A binder for the DUF1934 domain-containing protein of Weissella had to meet two kinds of chemistry at once. The site, built mostly of strands and loops, set acidic side chains that are costly to strip of water beside nonpolar groups that benefit from being covered.

The target sequence was: MQNKTTPVQLDLTSQIERETEIESYTVHETAEFTQTENAQYLRYTETPEVTAEDENDSALPLESKVALKLESDGSIKMRRTGVLNSQLHFDMNRTTTTNYRTPAGIIVLDVITEQIQVEQDAETMSGAIHIVYTLNEQDTSLGNYQIDIRYHA

The starting design, a helical minibinder of 71 residues, was: SLSKKSQKLFKKLKKLVKEAKKVAKNGTKKEKEKIREKAKKAIKEFLGNTPPKAHYKAQKLLKKIMKYLNQ

Here is the predicted structure of the unmutated complex.
């Protein structure tokens, strides 16, 4: 019962608002849902979309592995591993800090979480996760972000 | 589709690739560091949960810049 990994279908929509511009993207992937004694995990792989105009580009797409950890205290960690390694810590009780290690150096950002909503149904192995947050460099906002995840068996 | 701001940033990164290539062999330390700082500032707008396509392109351009600067 505990520590069981189950494949689920995952639909993720991310929206980024910067000034007057809105960008969004969607991921549709098979993910692995894992329940442990202390946390729940959703793991999936993001693959960049390649268009026909991009086919002459000799560089291969780089995959990113994403792990979402739902903590028992209601906070959420989202770890991305690949070309850029990062971890976002969503916590309604405090501002957290993340370090982005890039080829050009380390960039330090504050994560300000405005909303976390999680609804889950263990009988159907389904759920919905909604996160609203901002990223700041000191006093400057880089954008307003919204993540919506739905999964089902 | 990518925003106009994201497209402007890709144009900036592509310009920095050309500048880094120019200074790769014979550029001064100050010239290379100036390009490195501009690249770091530009990549900040692609941090967080950015679209995978934008993230991938920005990372490729940034790696190319740093490859030229480390010659």
């Amino acid at each position: 019962m505990q520590n069981k990994t189950t494949p689920v279908q995952l639909d993720l929509t991310s929206q980024i608002e910067r000034e007057t511009e809105i960008e969004s993207y969607t991921v549709h992937e098979t993910a692995e849902f894992t329940q442990t004694e202390n946390a729940q995990y959703l793991r999936y792989t993001e693959t960049p979309e390649v268009t026909a105009e991009d086919e002459n580009d000799s560089a291969l797409p780089l995959e990113s592995k994403v792990a979402l950890k739902l903590e028992s205290d209601g906070s959420i960690k989202m770890r991305r591993t690949g070309v850029l390694n990062s971890q976002l810590h969503f916590d309604m009780n405090r501002t957290t800090t993340t370090n982005y290690r890039t080829p050009a150096g380390i960039i330090v950002l504050d994560v300000i979480t405005e909303q976390i909503q999680v609804e889950q149904d263990a009988e159907t192995m389904s759920g919905a996760i909604h996160i609203v947050y901002t990223l700041n460099e000191q006093d400057t906002s880089l954008g307003n972000y919204q993540i919506d995840i739905r999964y089902h068996a | 589709s990518l925003s106009k701001k994201s497209q402007k940033l890709f144009k900036k990164l592509k310009k920095l690739v050309k500048e880094a290539k120019k200074v790769a062999k014979n550029g001064t330390k100050k010239e290379k560091e100036k390009i490195r700082e501009k690249a770091k500032k530009a990549i900040k707008e692609f941090l967080g949960n950015t679209p995978p396509k934008a993230h991938y392109k920005a990372q490729k351009l940034l790696k190319k810049i740093m490859k030229y600067l480390n010659q």

All structures and binding outcomes here were computed predictions, with nothing measured at the bench. Each candidate was made from the template, the best design up to that point. Mutations and numbered positions refer to the binder, and three-letter residues belong to the target unless marked otherwise.

The first candidate carried I43F, replacing a second-helix isoleucine that only grazed target Ile107. The mutation yielded a tighter predicted binder, which became the template. The phenylalanine rested against Thr102, suggesting that the larger ring reached surface the isoleucine could not.

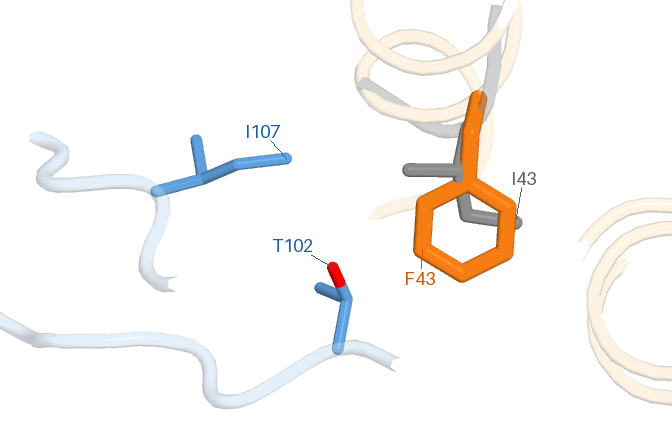
I43F is shown with target Thr102 and Ile107, the old side chain in gray, the new in orange and the target residues in blue. The close-ups each come from a single predicted structure, whose polar contacts are dashed; the discussion ignores those that don't recur across predictions.

The next candidate combined S3D, E45K and L47E. The serine had hydrogen-bonded to Glu21 and Glu23, the glutamate had paired with Arg18, and the leucine had lain against Tyr100, Ile107 and Leu109. The predicted verdict was strongly unfavorable. No reliable binding arrangement emerged, so new contacts could not be read. Like-charge repulsion and a carboxylate on a nonpolar patch were both plausible causes.

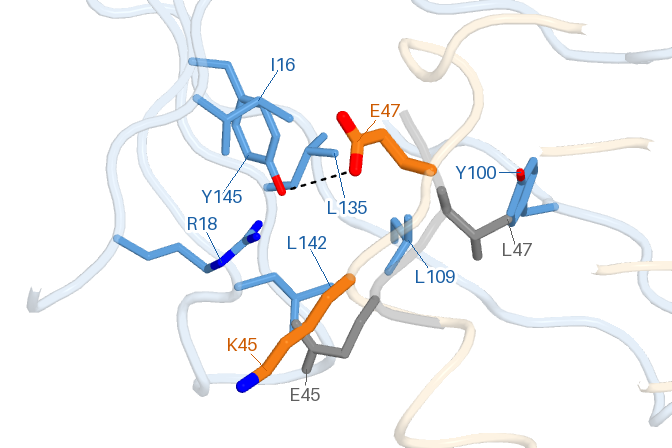
L47E and E45K are shown with target Arg18, Tyr100 and Leu109.

F43H, L47W, N49I and M66F altered three nonpolar side chains lying along the stretch from Tyr100 to Leu109, plus an asparagine hydrogen-bonded to Arg80 and Tyr133. The set was a large loss for predicted binding. Again the binder could not be placed with confidence, leaving crowding and lost hydrogen bonds as conjectures.

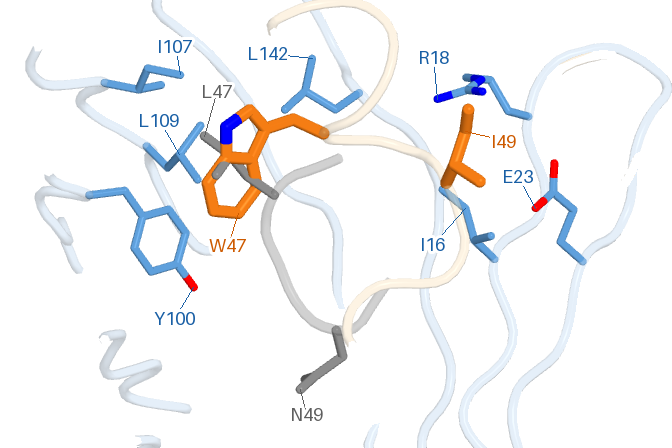
L47W and N49I appear with target Arg18, Tyr100, Ile107 and Leu109.

N49L replaced the same asparagine, accompanied by K5V, S6H and K40V at positions that had met Glu21, Glu23 and Ala104, respectively. These mutations yielded a looser predicted binder. Binder Val5 touched Glu23, but positions 6 and 49 had no lasting partners, so polar contacts were probably surrendered for too little in return.

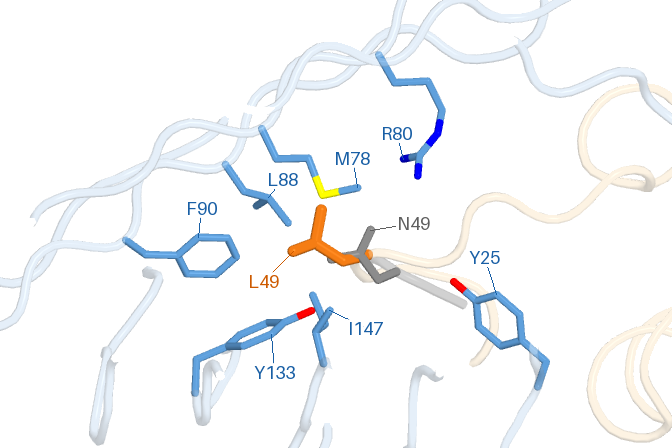
N49L is drawn with target Met78, Arg80 and Tyr133.

L2M, P52V and L62F changed a leucine that brushed Glu23, a third-helix proline against Tyr25, and a leucine against Pro103 and Ala104. The computed verdict was strongly unfavorable. The phenylalanine kept the old partners, whereas the valine left Tyr25 and the methionine found no steady contact. Losing proline's backbone restraint may have contributed.

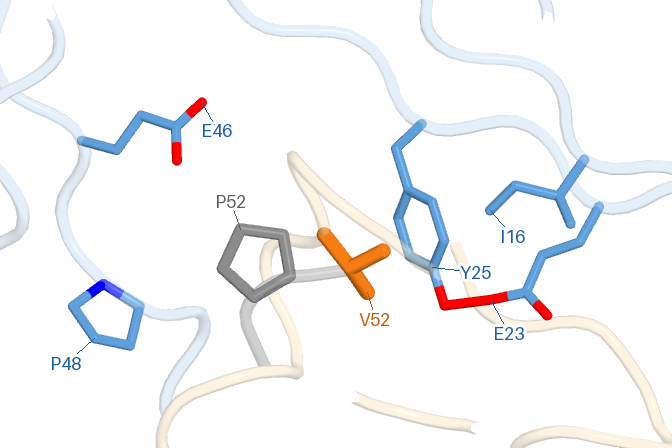
P52V is shown with target Tyr25, Glu46 and Pro48.

K40F, Y56W and K60R came next. The second-helix lysine had touched Ala104; on the third helix, the tyrosine had met Leu60, Leu62 and Val83, and the other lysine had paired with Asp57. The combination was a gain for predicted binding and became the template. In a shifted pose, the phenylalanine covered Thr102, Ala104, Gly105 and Ile107. The tryptophan hydrogen-bonded to the Glu49 backbone, and the arginine kept the salt bridge while bonding to the Ala59 backbone. Broader burial and added hydrogen bonds could both have helped.

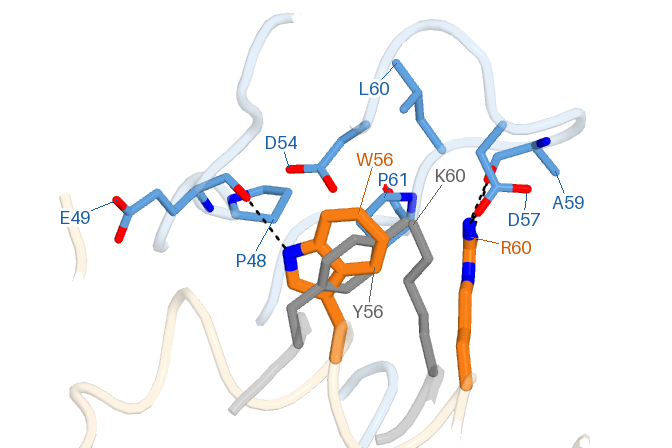
Y56W and K60R appear with target Glu49, Asp54, Asp57 and Ala59.

L2R, L62F and K63I replaced a leucine skimming Glu49 and two third-helix residues resting on Pro103. They yielded a far looser predicted binder. The pose moved, the phenylalanine exchanged Pro103 for Thr102, and binder Phe43 lost Thr102, although the isoleucine added Leu60 and Leu84. Both candidates containing L62F had fared badly, hinting that a ring fitted poorly there, though neither isolated it.

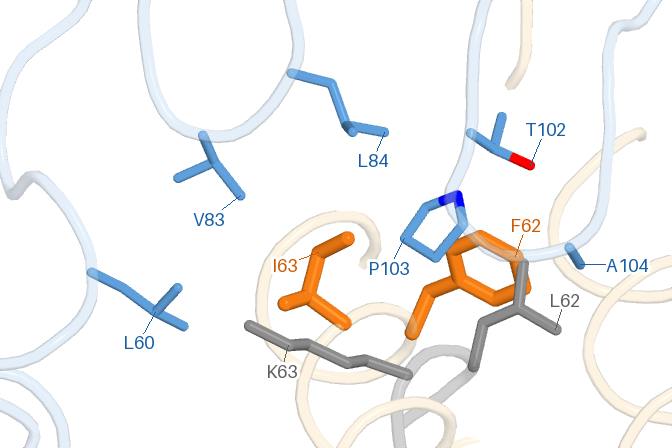
L62F and K63I are drawn with target Leu84, Thr102, Pro103 and Ala104.

K5D, Q59M and K63M removed a lysine near Arg18, a glutamine hydrogen-bonded to the Val83 backbone, and the lysine on Pro103. The predicted verdict was unfavorable. Both methionines found nonpolar partners as the pose shifted, but the glutamine's bond was gone and the aspartate lay near Glu21, apparently exchanging one repulsion for another.

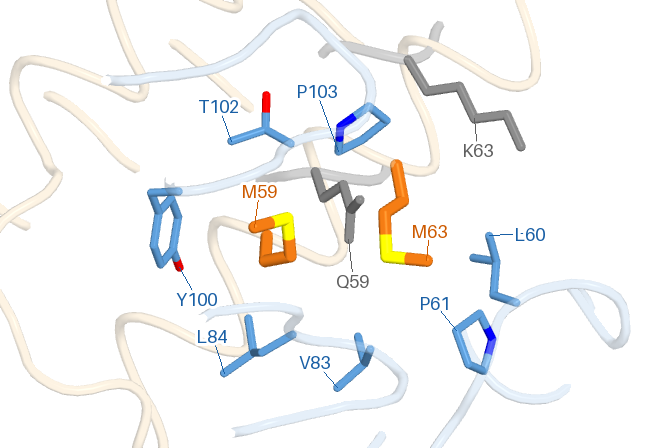
Q59M and K63M are shown with target Leu60, Val83, Leu84 and Pro103.

K5E, R36H, K53Q and A54K changed the lysine near Arg18, an arginine bonded to the Ala104 backbone, and two early third-helix residues lying against Glu49. Together they were a gain for modelled binding and were carried into the template. The histidine preserved the backbone bond, and the glutamate made only glancing contacts. The glutamine hydrogen-bonded to Ser14 and Glu46, while the new lysine formed a salt bridge with Glu23 and bonded to the Ser24 backbone. Both also leaned on Tyr25. This polar match to the target's strands offered a likely explanation, though no mutation was tested alone.

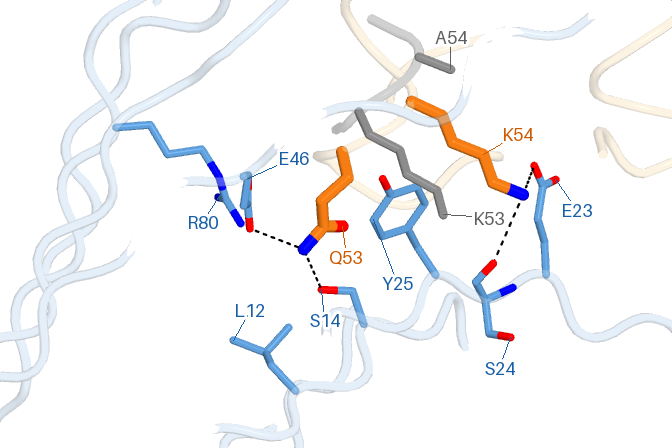
K53Q and A54K appear with target Ser14, Glu23, Tyr25 and Glu46.

F43H, G48V and R60T replaced the ring against Tyr100, Thr102 and Ile107, a glycine near Leu142, and an arginine by then only lightly engaged. They yielded a looser predicted binder. The valine reached Leu142, but the histidine retained only Thr102 and the threonine had no steady partner. A smaller, more polar ring probably covered that patch less well.

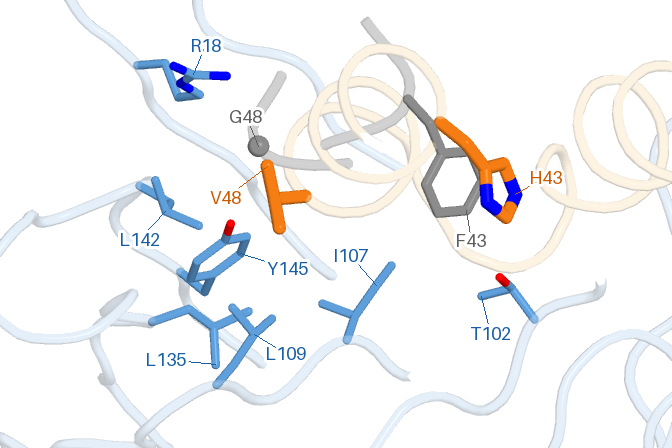
G48V and F43H are drawn with target Thr102, Ile107, Leu142 and Tyr145.

K4Y, F40N, G48I and P51M changed a lysine whose backbone bonded to Glu21, the ring over Ala104 and its neighbours, the same glycine, and a loop proline seated by Ile16 and Tyr25. The computed verdict was strongly unfavorable. The isoleucine and methionine both found partners, but the tyrosine and asparagine scarcely reached the target. Lost aromatic cover and a looser loop may have outweighed the additions.

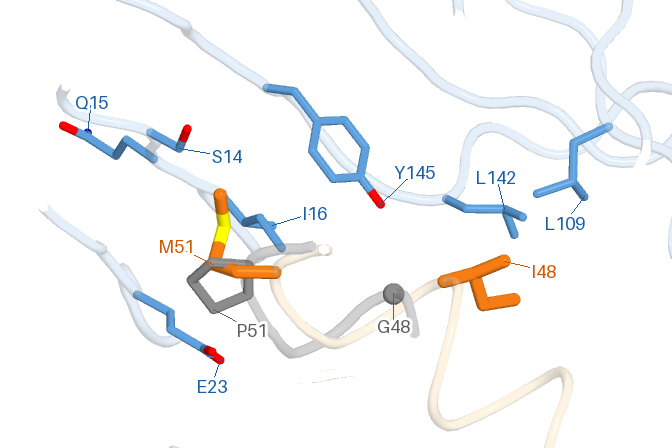
P51M and G48I are shown with target Ser14, Ile16, Leu109 and Leu142.

L2F, F10Y and K12E altered a leucine grazing Glu23, a first-helix phenylalanine against Glu53, and a lysine without a steady partner. The set was binding-neutral in the prediction, and the template stood. The new side chains made faint contact at most, as might be expected at the rim of an interface.

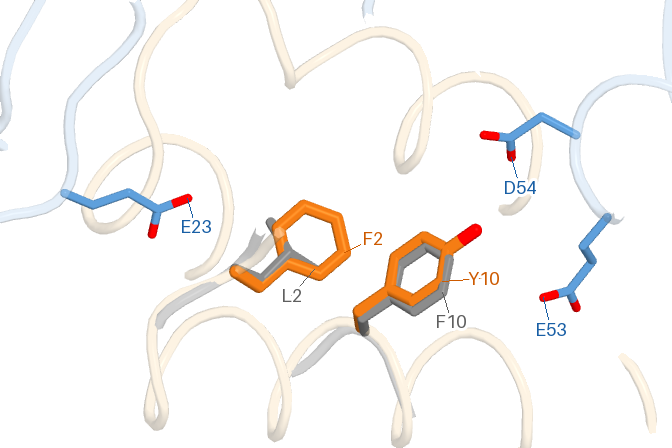
F10Y and L2F appear with target Glu23, Glu53 and Asp54.

S3Y, E5K and Q53N replaced a serine bonded to Arg18 and Glu23, a loosely engaged glutamate, and the glutamine bridging Ser14 and Glu46. They yielded a looser modelled binder. The tyrosine merely brushed Glu23, the lysine had no lasting contact, and the asparagine kept only Tyr25. Shorter by one methylene, its amide probably could not span the same gap.

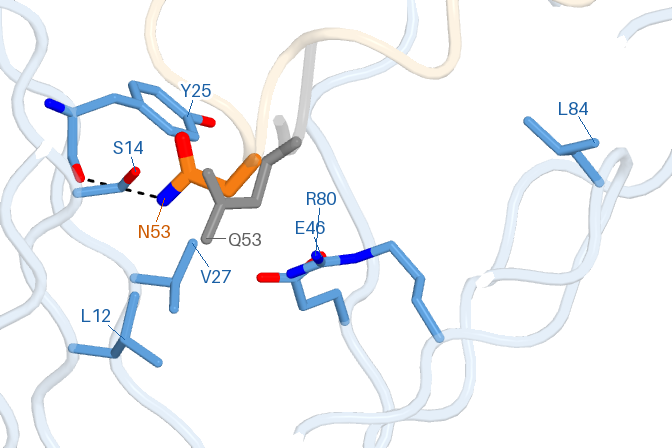
Q53N is drawn with target Ser14, Tyr25 and Glu46.

For Q59Y, replacing a third-helix glutamine that rested on Pro103, the predicted verdict was neutral, and it was not retained. The tyrosine added Val83 and Leu84 as partners, but this wider contact brought no evident benefit.

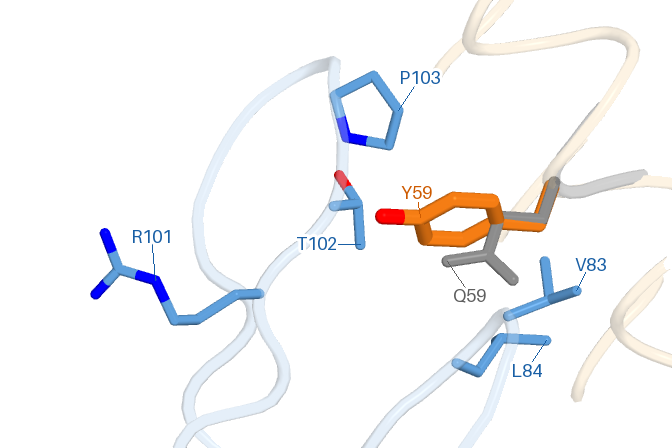
Q59Y is shown with target Val83, Leu84 and Pro103.

L2F alone changed the leucine that skimmed Glu23 near the binder's amino terminus. It was computed to be binding-neutral. The ring touched Glu23 just as lightly, presumably having little surface to bury.

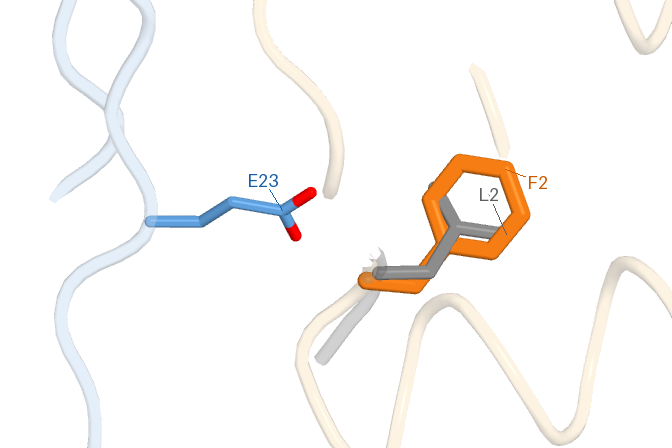
L2F appears with target Glu23.

F10T, Q53Y and M66L replaced the ring on Glu53, the bridging glutamine, and a methionine against Pro103 and Ala104. They yielded a far looser predicted binder. The leucine kept both partners, but the threonine lost contact. The tyrosine lay along Tyr25, Val27 and Glu46 and bonded to the Thr47 backbone, perhaps a poor substitute for the glutamine's hydrogen bonds.

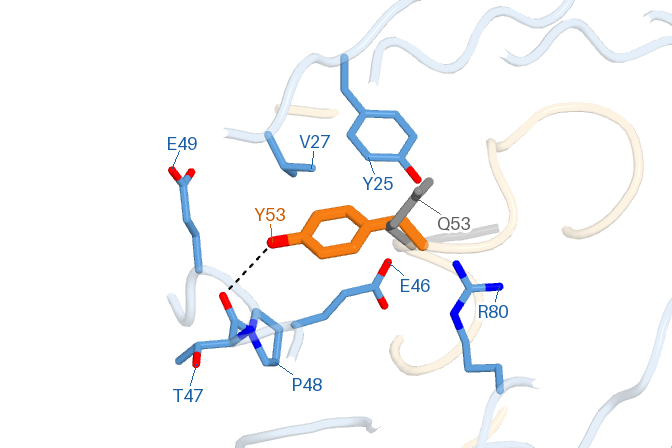
Q53Y is drawn with target Tyr25, Val27, Glu46 and Thr47.

T50S removed a methyl group from a loop threonine lying against Glu23. The modelled verdict was neutral. The serine hydrogen-bonded to that same glutamate, apparently an even exchange.

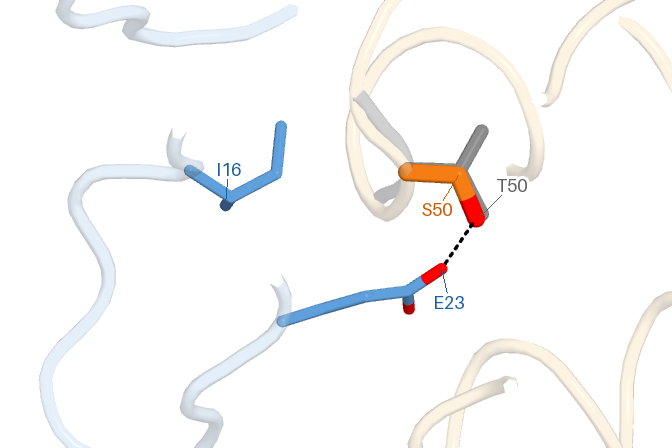
T50S is shown with target Ile16 and Glu23.

K38E reversed the charge of a second-helix residue with no steady hold on the target. It was predicted to be binding-neutral. The glutamate was equally unengaged, and probably too distant for its charge to matter.

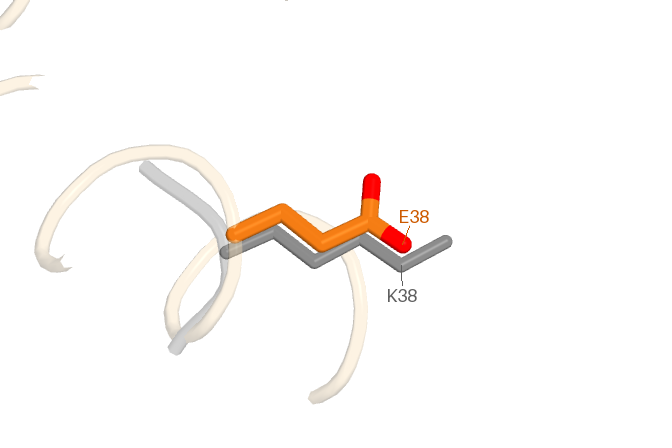
K38E appears alone, with no target residue near enough to draw.

L2F, K38E and Q59Y were then combined, changing the leucine near Glu23, the unengaged lysine and the glutamine on Pro103. They yielded a predicted binder equivalent to the template, which was kept. The tyrosine again reached Val83 and Leu84, but three individually neutral mutations revealed no joint advantage.

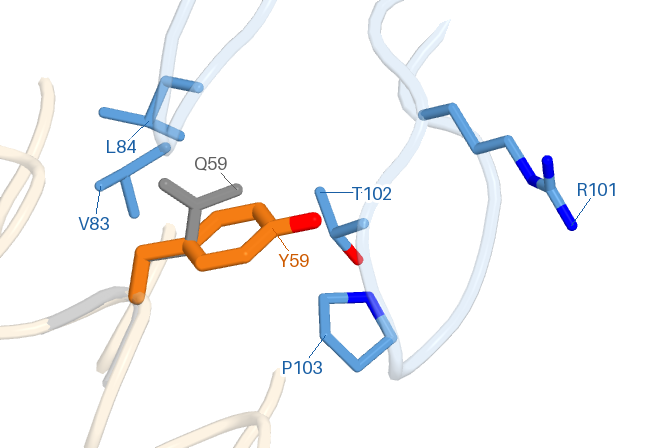
Q59Y is drawn in this combination with target Val83, Leu84 and Pro103.

The best design overall carried K5E, R36H, K40F, I43F, K53Q, A54K, Y56W and K60R. It was predicted to bind far better than the starting design, through a confidently modelled interface.

Its sequence was: SLSKESQKLFKKLKKLVKEAKKVAKNGTKKEKEKIHEKAFKAFKEFLGNTPPQKHWKAQRLLKKIMKYLNQ

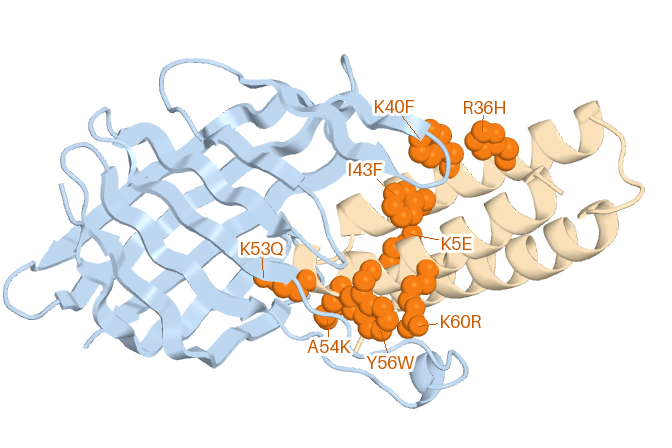
The final complex is shown with the target in pale blue, the binder in pale orange and the side chains that differ from the start as orange spheres.

The predictions favored nonpolar cover over the target segment from Tyr100 to Ile107, supplied by binder Phe40, Phe43, Leu47, Leu62 and Met66. Of the retained mutations, only I43F showed its benefit in isolation. Along the target's strands they favored polar groups of suitable reach: binder Ser3, Ser6 and Lys54 at Glu23, binder Asn49 at Arg18, and binder Gln53 between Ser14 and Glu46, with prolines kept at positions 51 and 52. Tryptophan at position 56 lay against Pro48 and Val50, while lysines at positions 44, 57 and 64 answered Glu137, Asp54 and Asp57.

The disfavored candidates put polar or charged groups at positions 40, 43 or 47, aliphatic ones at 48 or 49, a ring at 62, or a shorter or aromatic side chain at 53, or else removed a proline. Each of those warnings came from mutations made in groups. The changes tested alone at positions 2, 38, 50 and 59 were tolerated without reward. On the whole, predicted binding favored side chains matched to their local surface in polarity and length over those that simply added bulk.